# Mutating a minibinder against tRNA-yW synthesizing protein 5

Target, from Theria: MVMDNFLIQVTGKKRVVLFSPRDAQYLYLSGTKSEVLNLDNPDLNKYPLFFKARRFECVLEAGDVLFIPALWFHNVISEEFGVGVNVFWKHLSSECYDKTDTYGNKDPTAASRAIQILDRALKTLEVLPEEYRDFYARRMVLRIQDKAFSSNYE

Starting minibinder, 94 residues: MKEVIFDYNGDEFDPEENLEEFLYFLNGDSLREVFRDVFGVEDENAEIILEALKEYARKYFSPDSIVEVDIADPDITVSIIYNEDGIRIILREN

Co-folded model of the target and the binder:
Amino acid sequence: MVMDNFLIQVTGKKRVVLFSPRDAQYLYLSGTKSEVLNLDNPDLNKYPLFFKARRFECVLEAGDVLFIPALWFHNVISEEFGVGVNVFWKHLSSECYDKTDTYGNKDPTAASRAIQILDRALKTLEVLPEEYRDFYARRMVLRIQDKAFSSNYE
Amino acid sequence: MKEVIFDYNGDEFDPEENLEEFLYFLNGDSLREVFRDVFGVEDENAEIILEALKEYARKYFSPDSIVEVDIADPDITVSIIYNEDGIRIILREN
Repeated sequence: MVMDNFLIQVTGKKRVVLFSPRDAQYLYLSGTKSEVLNLDNPDLNKYPLFFKARRFECVLEAGDVLFIPALWFHNVISEEFGVGVNVFWKHLSSECYDKTDTYGNKDPTAASRAIQILDRALKTLEVLPEEYRDFYARRMVLRIQDKAFSSNYE
Repeated sequence: MKEVIFDYNGDEFDPEENLEEFLYFLNGDSLREVFRDVFGVEDENAEIILEALKEYARKYFSPDSIVEVDIADPDITVSIIYNEDGIRIILREN
């Protein structure tokens, strides 16, 4: 989710499983969603890195409120009739968001555009032999790490 | 997958008034009939859902926020979305 969220439990019980965006590399993402469907018994033969993602979990009862920051992954499990309310609000200015986003699950416009540009760059590399493609792909990763990752500082 | 959409065209210059008129619409039978006839939700549970929707939309819904009611058993989402032409409510089976 690209928005901040309060999850307010009105009636019934809800189990919420959370993962930090810092663990995104372990979640097997396809777009904005994880390919891992069963969080209680994940297929570790198909998704071996999933066990590296730190799992946060809580149970909400009527009257409980959970804050889920933007970019955090969450899944909700309920066994009986229940009602919860999500209040989402934009973390960024409105123009950063996709205006066609009916369900609040599209990437910010700049991020979507950057991914499209990356895809074109990767396609350009396909004309090279595998050894050259691999070398320049590794250089692209180094540049991304140097320019975009916040891991250089706390 | 079942989905029902209602659009309320309000005054785009007064979001608060548009919301109150839309909440008045929620007192009518249209959504109750959809819950019962399309989604199979018992009338008592539909009232719980609609009261939660009214209370939390009045408190928190604005052009800068989205209010979404999640129902378990059956698995339904009710979203209120502010757009250029007014307020849209979406009921969908998950």

Binder strand 2 runs along a target strand, with backbone hydrogen bonds from I66, E68, D70 and A72 to target F88, N86, G84 and G82, respectively. Binder helix 3 covers a hydrophobic surface formed by target I8, V10, F81, V83, V85 and V87. Binder strands 3 and 4 meet the target loop carrying T102 and Y103.

Every structure here is predicted, and every change in binding is computed rather than measured. Each round mutates the working design, meaning the best binder so far.

## Round 1: E3→R/I81→L

Binder E3, on strand 1, grazes target Y103, while I81 on strand 3 rests against target T102. The model suggests that the pair leaves affinity about where it was, and neither mutation is kept.

R3 and L81 make the same contacts as before. Leucine probably offers the loop much the same nonpolar surface as isoleucine.

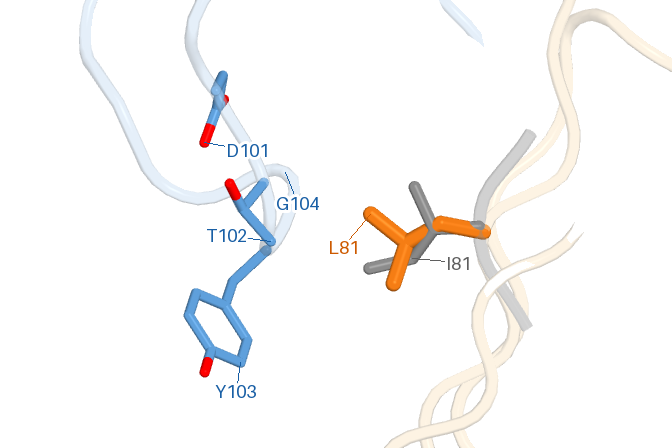
Binder I81→L beside target D101, T102, Y103 and G104, with the old side chain gray, the new one orange and target residues blue. Each close-up shows one of several predicted models, with close polar atoms joined by dashes; only those that persist from model to model count as bonds in the text.

## Round 2: S65→A/I90→F

Binder loop residue S65 brushes target F88, and I90 on strand 4 lies against target Y103. Compared with the working design, this binder shows essentially no change in predicted affinity and is set aside.

A65 skims target V87 and F88. F90 still meets target Y103, where an aromatic ring appears to fit without adding a new partner.

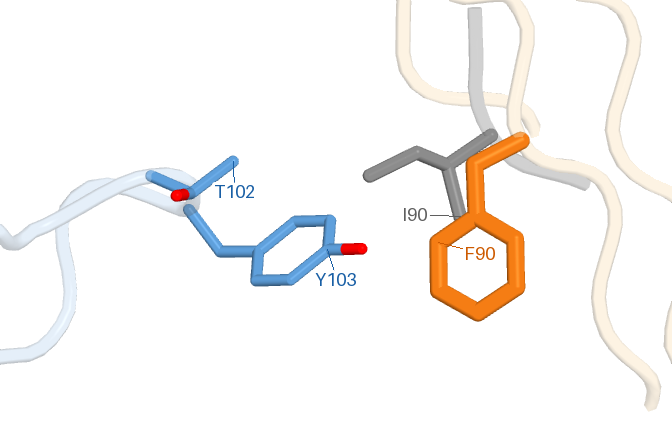
Binder I90→F with target T102 and Y103.

## Round 3: Y56→Q/I81→V

Binder Y56, on helix 3, covers target I8 and V85, while binder I81 contacts target T102. With both mutations made, predicted binding drops sharply, so the working design stands.

Q56 retains target V85 but loses I8, whereas V81 preserves its contact. The likelier cause is the exchange of a broad ring for a polar amide over hydrophobic residues, though neither mutation is tested alone.

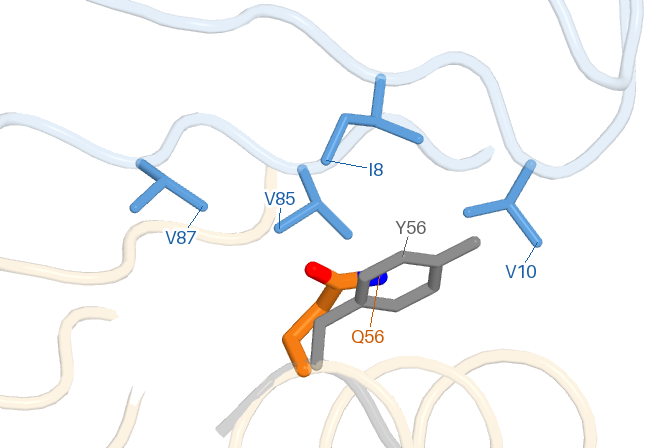
Binder Y56→Q with target I8, V10, V85 and V87.

## Round 4: I48→V/D70→E

Binder I48, on helix 3, sits against target V83. D70 on strand 2 pairs with the backbone of target G84 and hydrogen-bonds to target N86. The combination is roughly binding-neutral in the model and is not carried forward.

The shorter V48 only grazes target T11 and V83. E70 keeps both bonds and adds a salt bridge to target K14, while binder E68 gains a hydrogen bond to target N86. Polar gains may offset looser packing.

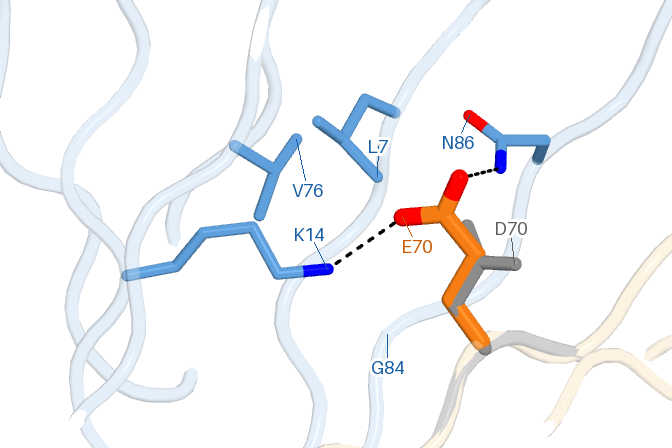
Binder D70→E with target K14, G84 and N86 among its neighbours.

## Round 5: S65→Y/V69→T

Binder S65 lightly touches target F88, and V69 on strand 2 skims target V83, G84 and V85. The model puts affinity about level with the working design, which stays unchanged.

Y65 lies against target V87 and W89, and T69 keeps the light contacts of the similarly shaped valine. The added aromatic contact brings no evident net benefit in this pairing.

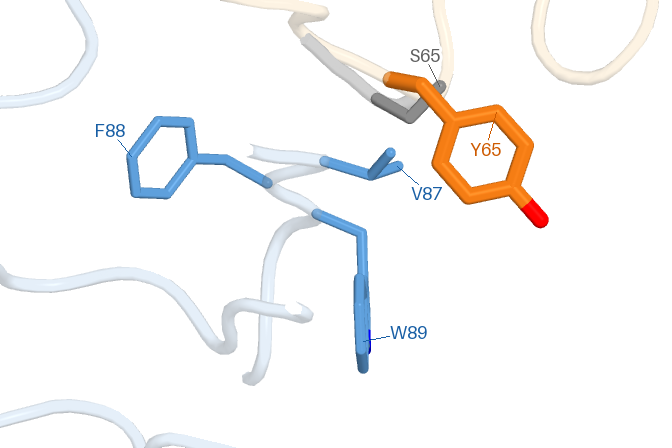
Binder S65→Y with target V87, F88 and W89.

## Round 6: N45→L/Y56→E

Both positions are on binder helix 3, with N45 against target F81 and Y56 over target I8 and V85. Relative to the working design, the mutant shows a large loss of predicted affinity and is dropped.

The model cannot place this binder reliably, so there are no new contacts to read. A carboxylate is plausibly costly on this hydrophobic patch, consistent with round 3, although L45 may contribute.

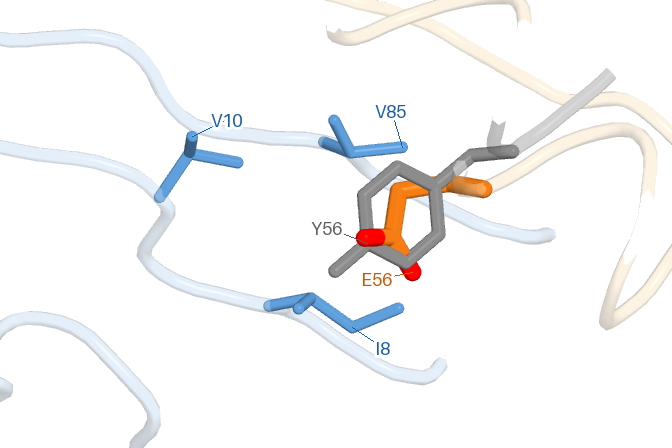
Binder Y56→E with target I8, V10 and V85.

## Round 7: N45→V/R92→Y

Binder N45 contacts target F81, and R92 on strand 4 leans on target Y103. If you make these two mutations, computed binding falls steeply. Neither is kept.

V45 still meets target F81, but Y92 has no lasting partner. Binder I49, A52 and D73 lose target F81, V10 and E80, respectively. Binder Y60 gains target I8, and binder D64 forms a salt bridge with target K90. Such scattered changes suggest a shifted fit that the new contacts do not repay.

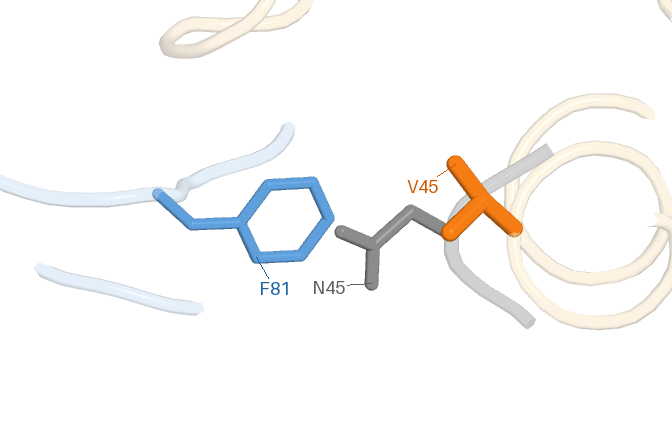
Binder N45→V with target F81.

## Round 8: N18→V/S65→I

Binder N18, on helix 1, makes no persistent target contact, and S65 just reaches target F88. The pair is a predicted gain for binding and becomes the working design.

V18 remains off the interface, while I65 lightly touches target V87, F88 and W89. Elsewhere, binder Y56 gains target V10, Y60 gains target I8, and R88 gains target T102. The binder may be seated better overall, but the credit cannot be assigned to either mutation.

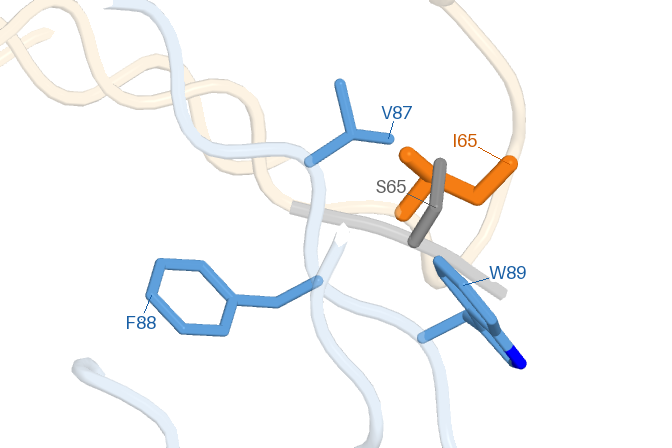
Binder S65→I with target V87, F88 and W89.

## Round 9: I48→M/D70→T

Binder I48 now rests on target F81, and D70 still bonds to target G84 and N86. The model suggests that these mutations leave affinity far lower than before, and both are discarded.

M48 stays on target F81. T70 keeps the strand pairing, trading the target N86 bond for hydrogen bonds to target K14 and the G84 backbone, while binder E68 picks up N86. Binder I49 loses target F81 and Y60 loses target I8, so lost hydrophobic packing may outweigh the new bonds.

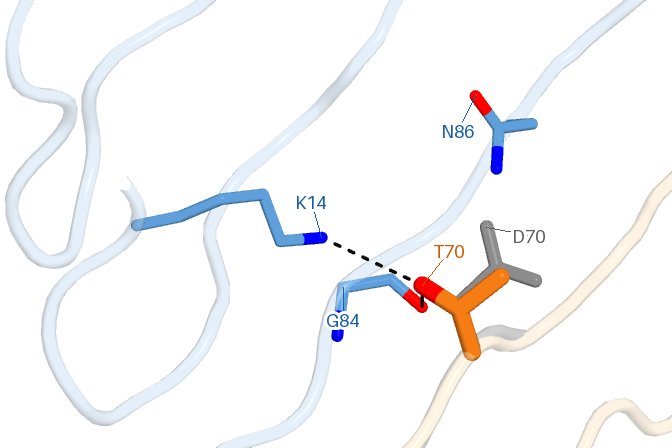
Binder D70→T with target K14, G84 and N86.

## Round 10: E68→I/A72→V

On binder strand 2, E68 pairs with target N86 and lies against F88, while A72 pairs with target G82. Against the working design, this binder shows a large drop in computed affinity and is not retained.

Those contacts survive, and V72 adds target S78. However, binder I49 leaves target F81, and binder R88 leaves target T102. The branched side chains may disturb packing beyond the paired strands.

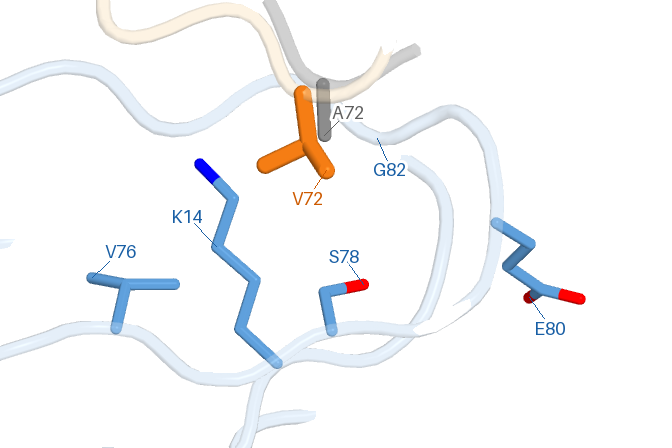
Binder A72→V with target K14, V76, S78, E80 and G82.

## Round 11: I49→M/R88→T

Binder I49, on helix 3, presses against target F81, and R88 on strand 4 meets target T102. With this pair in place, predicted binding goes down, so the round 8 design stays.

M49 only brushes target V83, and T88 has no stable contact. Binder V69 gains target V85, while D70 gains packing with target G84 and a salt bridge to K14. These additions apparently fail to replace the lost contacts.

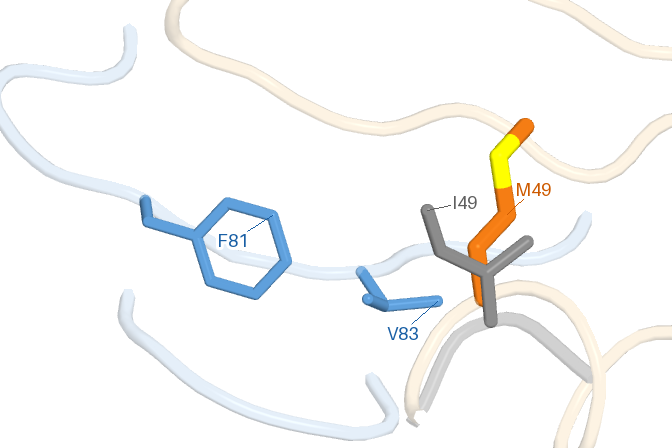
Binder I49→M with target F81 and V83.

## Round 12: D70→V/R88→K

Binder D70 bonds to target G84 and N86, and binder R88 contacts target T102. Together the mutations are a computed gain for binding, and both join the working design.

V70 keeps the backbone pairing but gives up the target N86 bond, and K88 lies against target Y103. Binder D7 replaces E3 as a hydrogen-bond partner of that tyrosine. On target F81, binder F35 and F39 take over from N45 and I48. This aromatic cluster may explain the gain, though which mutation produces it is unresolved.

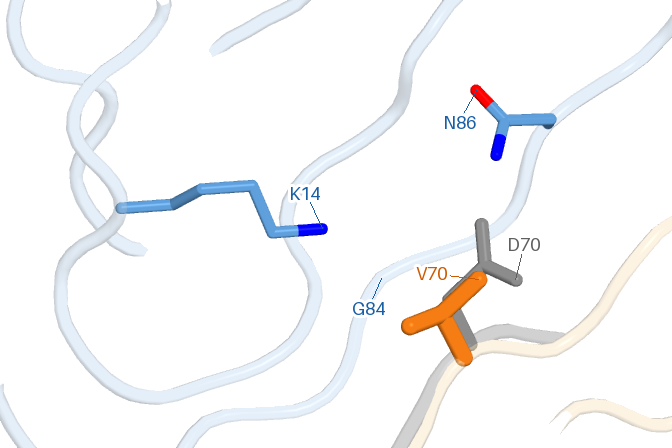
Binder D70→V with target K14, G84 and N86.

## Round 13: S30→E/L31→H

Neither S30 nor L31, on binder helix 2, touches the target consistently. The model suggests that mutating them leaves affinity much lower, and the pair is rejected.

E30 and H31 also stay off the interface, but binder F35 and V41 lose target F81. More polar side chains here may alter how helix 2 sits within the binder.

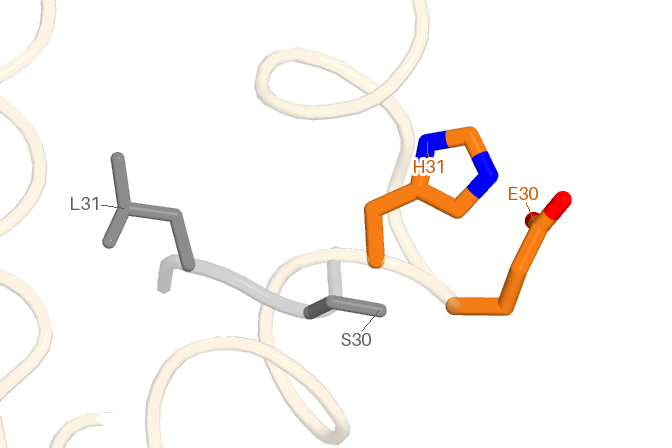
Binder S30→E/L31→H, with the old binder overlaid on the new pose and no target residue near enough to draw.

## Round 14: F39→L/V67→I

Binder F39, on helix 2, contacts target F81, while V67 on strand 2 grazes target V85 and N86. Compared with the working design, the mutant shows a large loss of modelled affinity and is dropped.

I67 keeps the same light contacts. L39 no longer holds target F81, and binder F35, V41 and I49 lose it too. The F39 ring plausibly organizes this cluster, although an effect of I67 cannot be excluded.

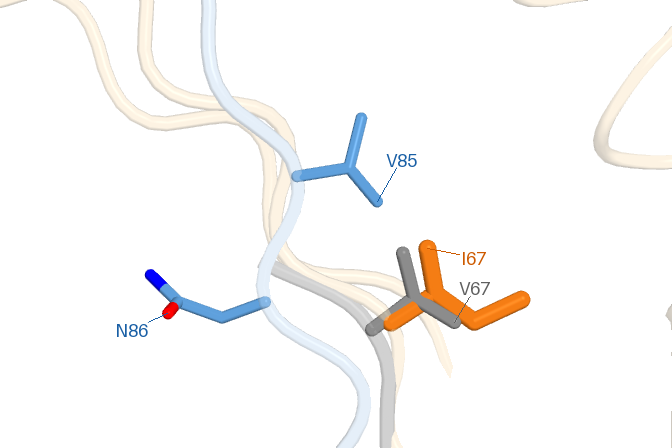
Binder V67→I with target V85 and N86.

## Round 15: S62→G/I87→F

Binder loop residue S62 has no regular target partner, and I87 on strand 4 hydrogen-bonds through its backbone to target Y103. Make both mutations and predicted binding declines, so neither is kept.

Neither new residue holds a target contact. Binder D7 loses target Y103, and F35 and F39 lose target F81. Binder N45, E68 and D73 recover their starting contacts, suggesting a slide back toward the earlier arrangement.

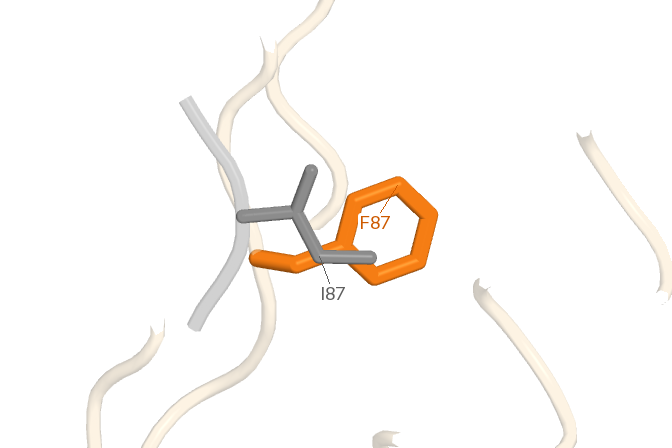
Binder I87→F, with the old binder superimposed on the new pose and no target residue within drawing range.

## Round 16: S30→E/D75→E

Binder S30 on helix 2 and D75 in a loop both lack lasting target contacts. The pair is a predicted loss for binding, and the working design is unchanged.

Neither glutamate engages the target. Binder D7, F35 and F39 again lose their partners, while N45, E68 and I81 gain target F81, F88 and T102, respectively. S30→E also features in round 13 but is never isolated, and local contacts do not explain the rearrangement.

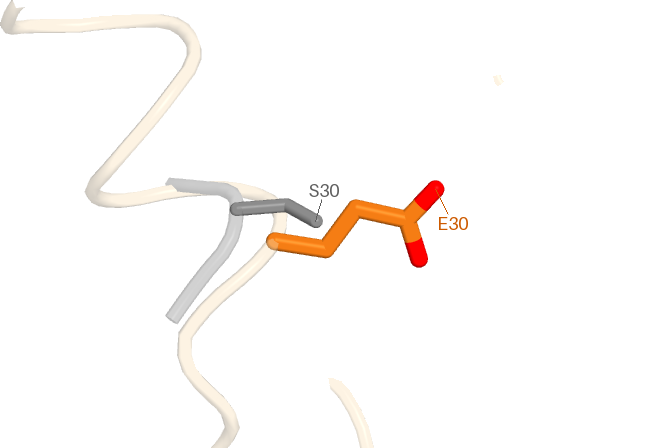
Binder S30→E, with the old binder laid over the new pose and no target residue close enough to show.

## The resulting design

The best design by prediction comes from round 12 and carries N18→V/S65→I/D70→V/R88→K. It outranks the starting binder, and its interface is modelled with confidence.

Final sequence: MKEVIFDYNGDEFDPEEVLEEFLYFLNGDSLREVFRDVFGVEDENAEIILEALKEYARKYFSPDIIVEVVIADPDITVSIIYNEDGIKIILREN

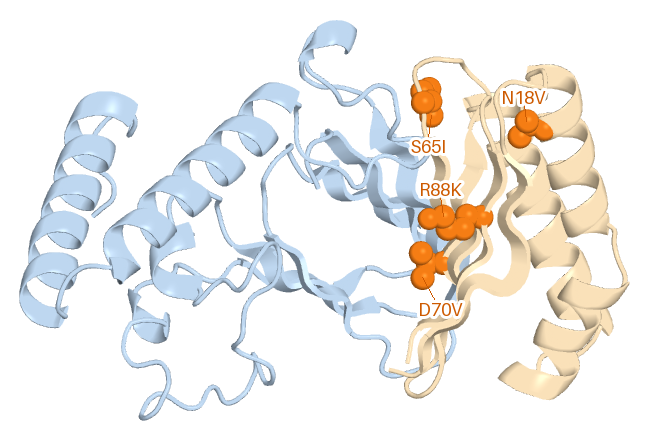
The whole final complex, with the target pale blue, the binder pale orange and side chains that differ from the start as orange spheres.

## What this target wants from a binder

The predictions favor a paired strand backed by hydrophobic packing. Binder positions 66, 68, 70 and 72 supply the backbone hydrogen bonds. Position 70 need not be acidic, since valine serves alongside binder K88.

Target F81 is best surrounded by aromatic and branched nonpolar side chains, here binder F35, F39, V41, I49 and I71. Binder Y56 and Y60 lay their rings over target I8, V85 and V87. Target Y103 takes packing from binder I66, I81 and K88, plus hydrogen bonds from D7 and the I87 backbone. Nonpolar binder V18 and I65 are favored as a pair.

Because mutations come in pairs, the cautions are inferences. The predictions argue against glutamine or glutamate at binder 56, removing the ring at 39, adding branched side chains at 68 and 72 together, and making helix 2 more polar at 30 and 31. They also disfavor trading hydrophobic packing for new salt bridges or hydrogen bonds.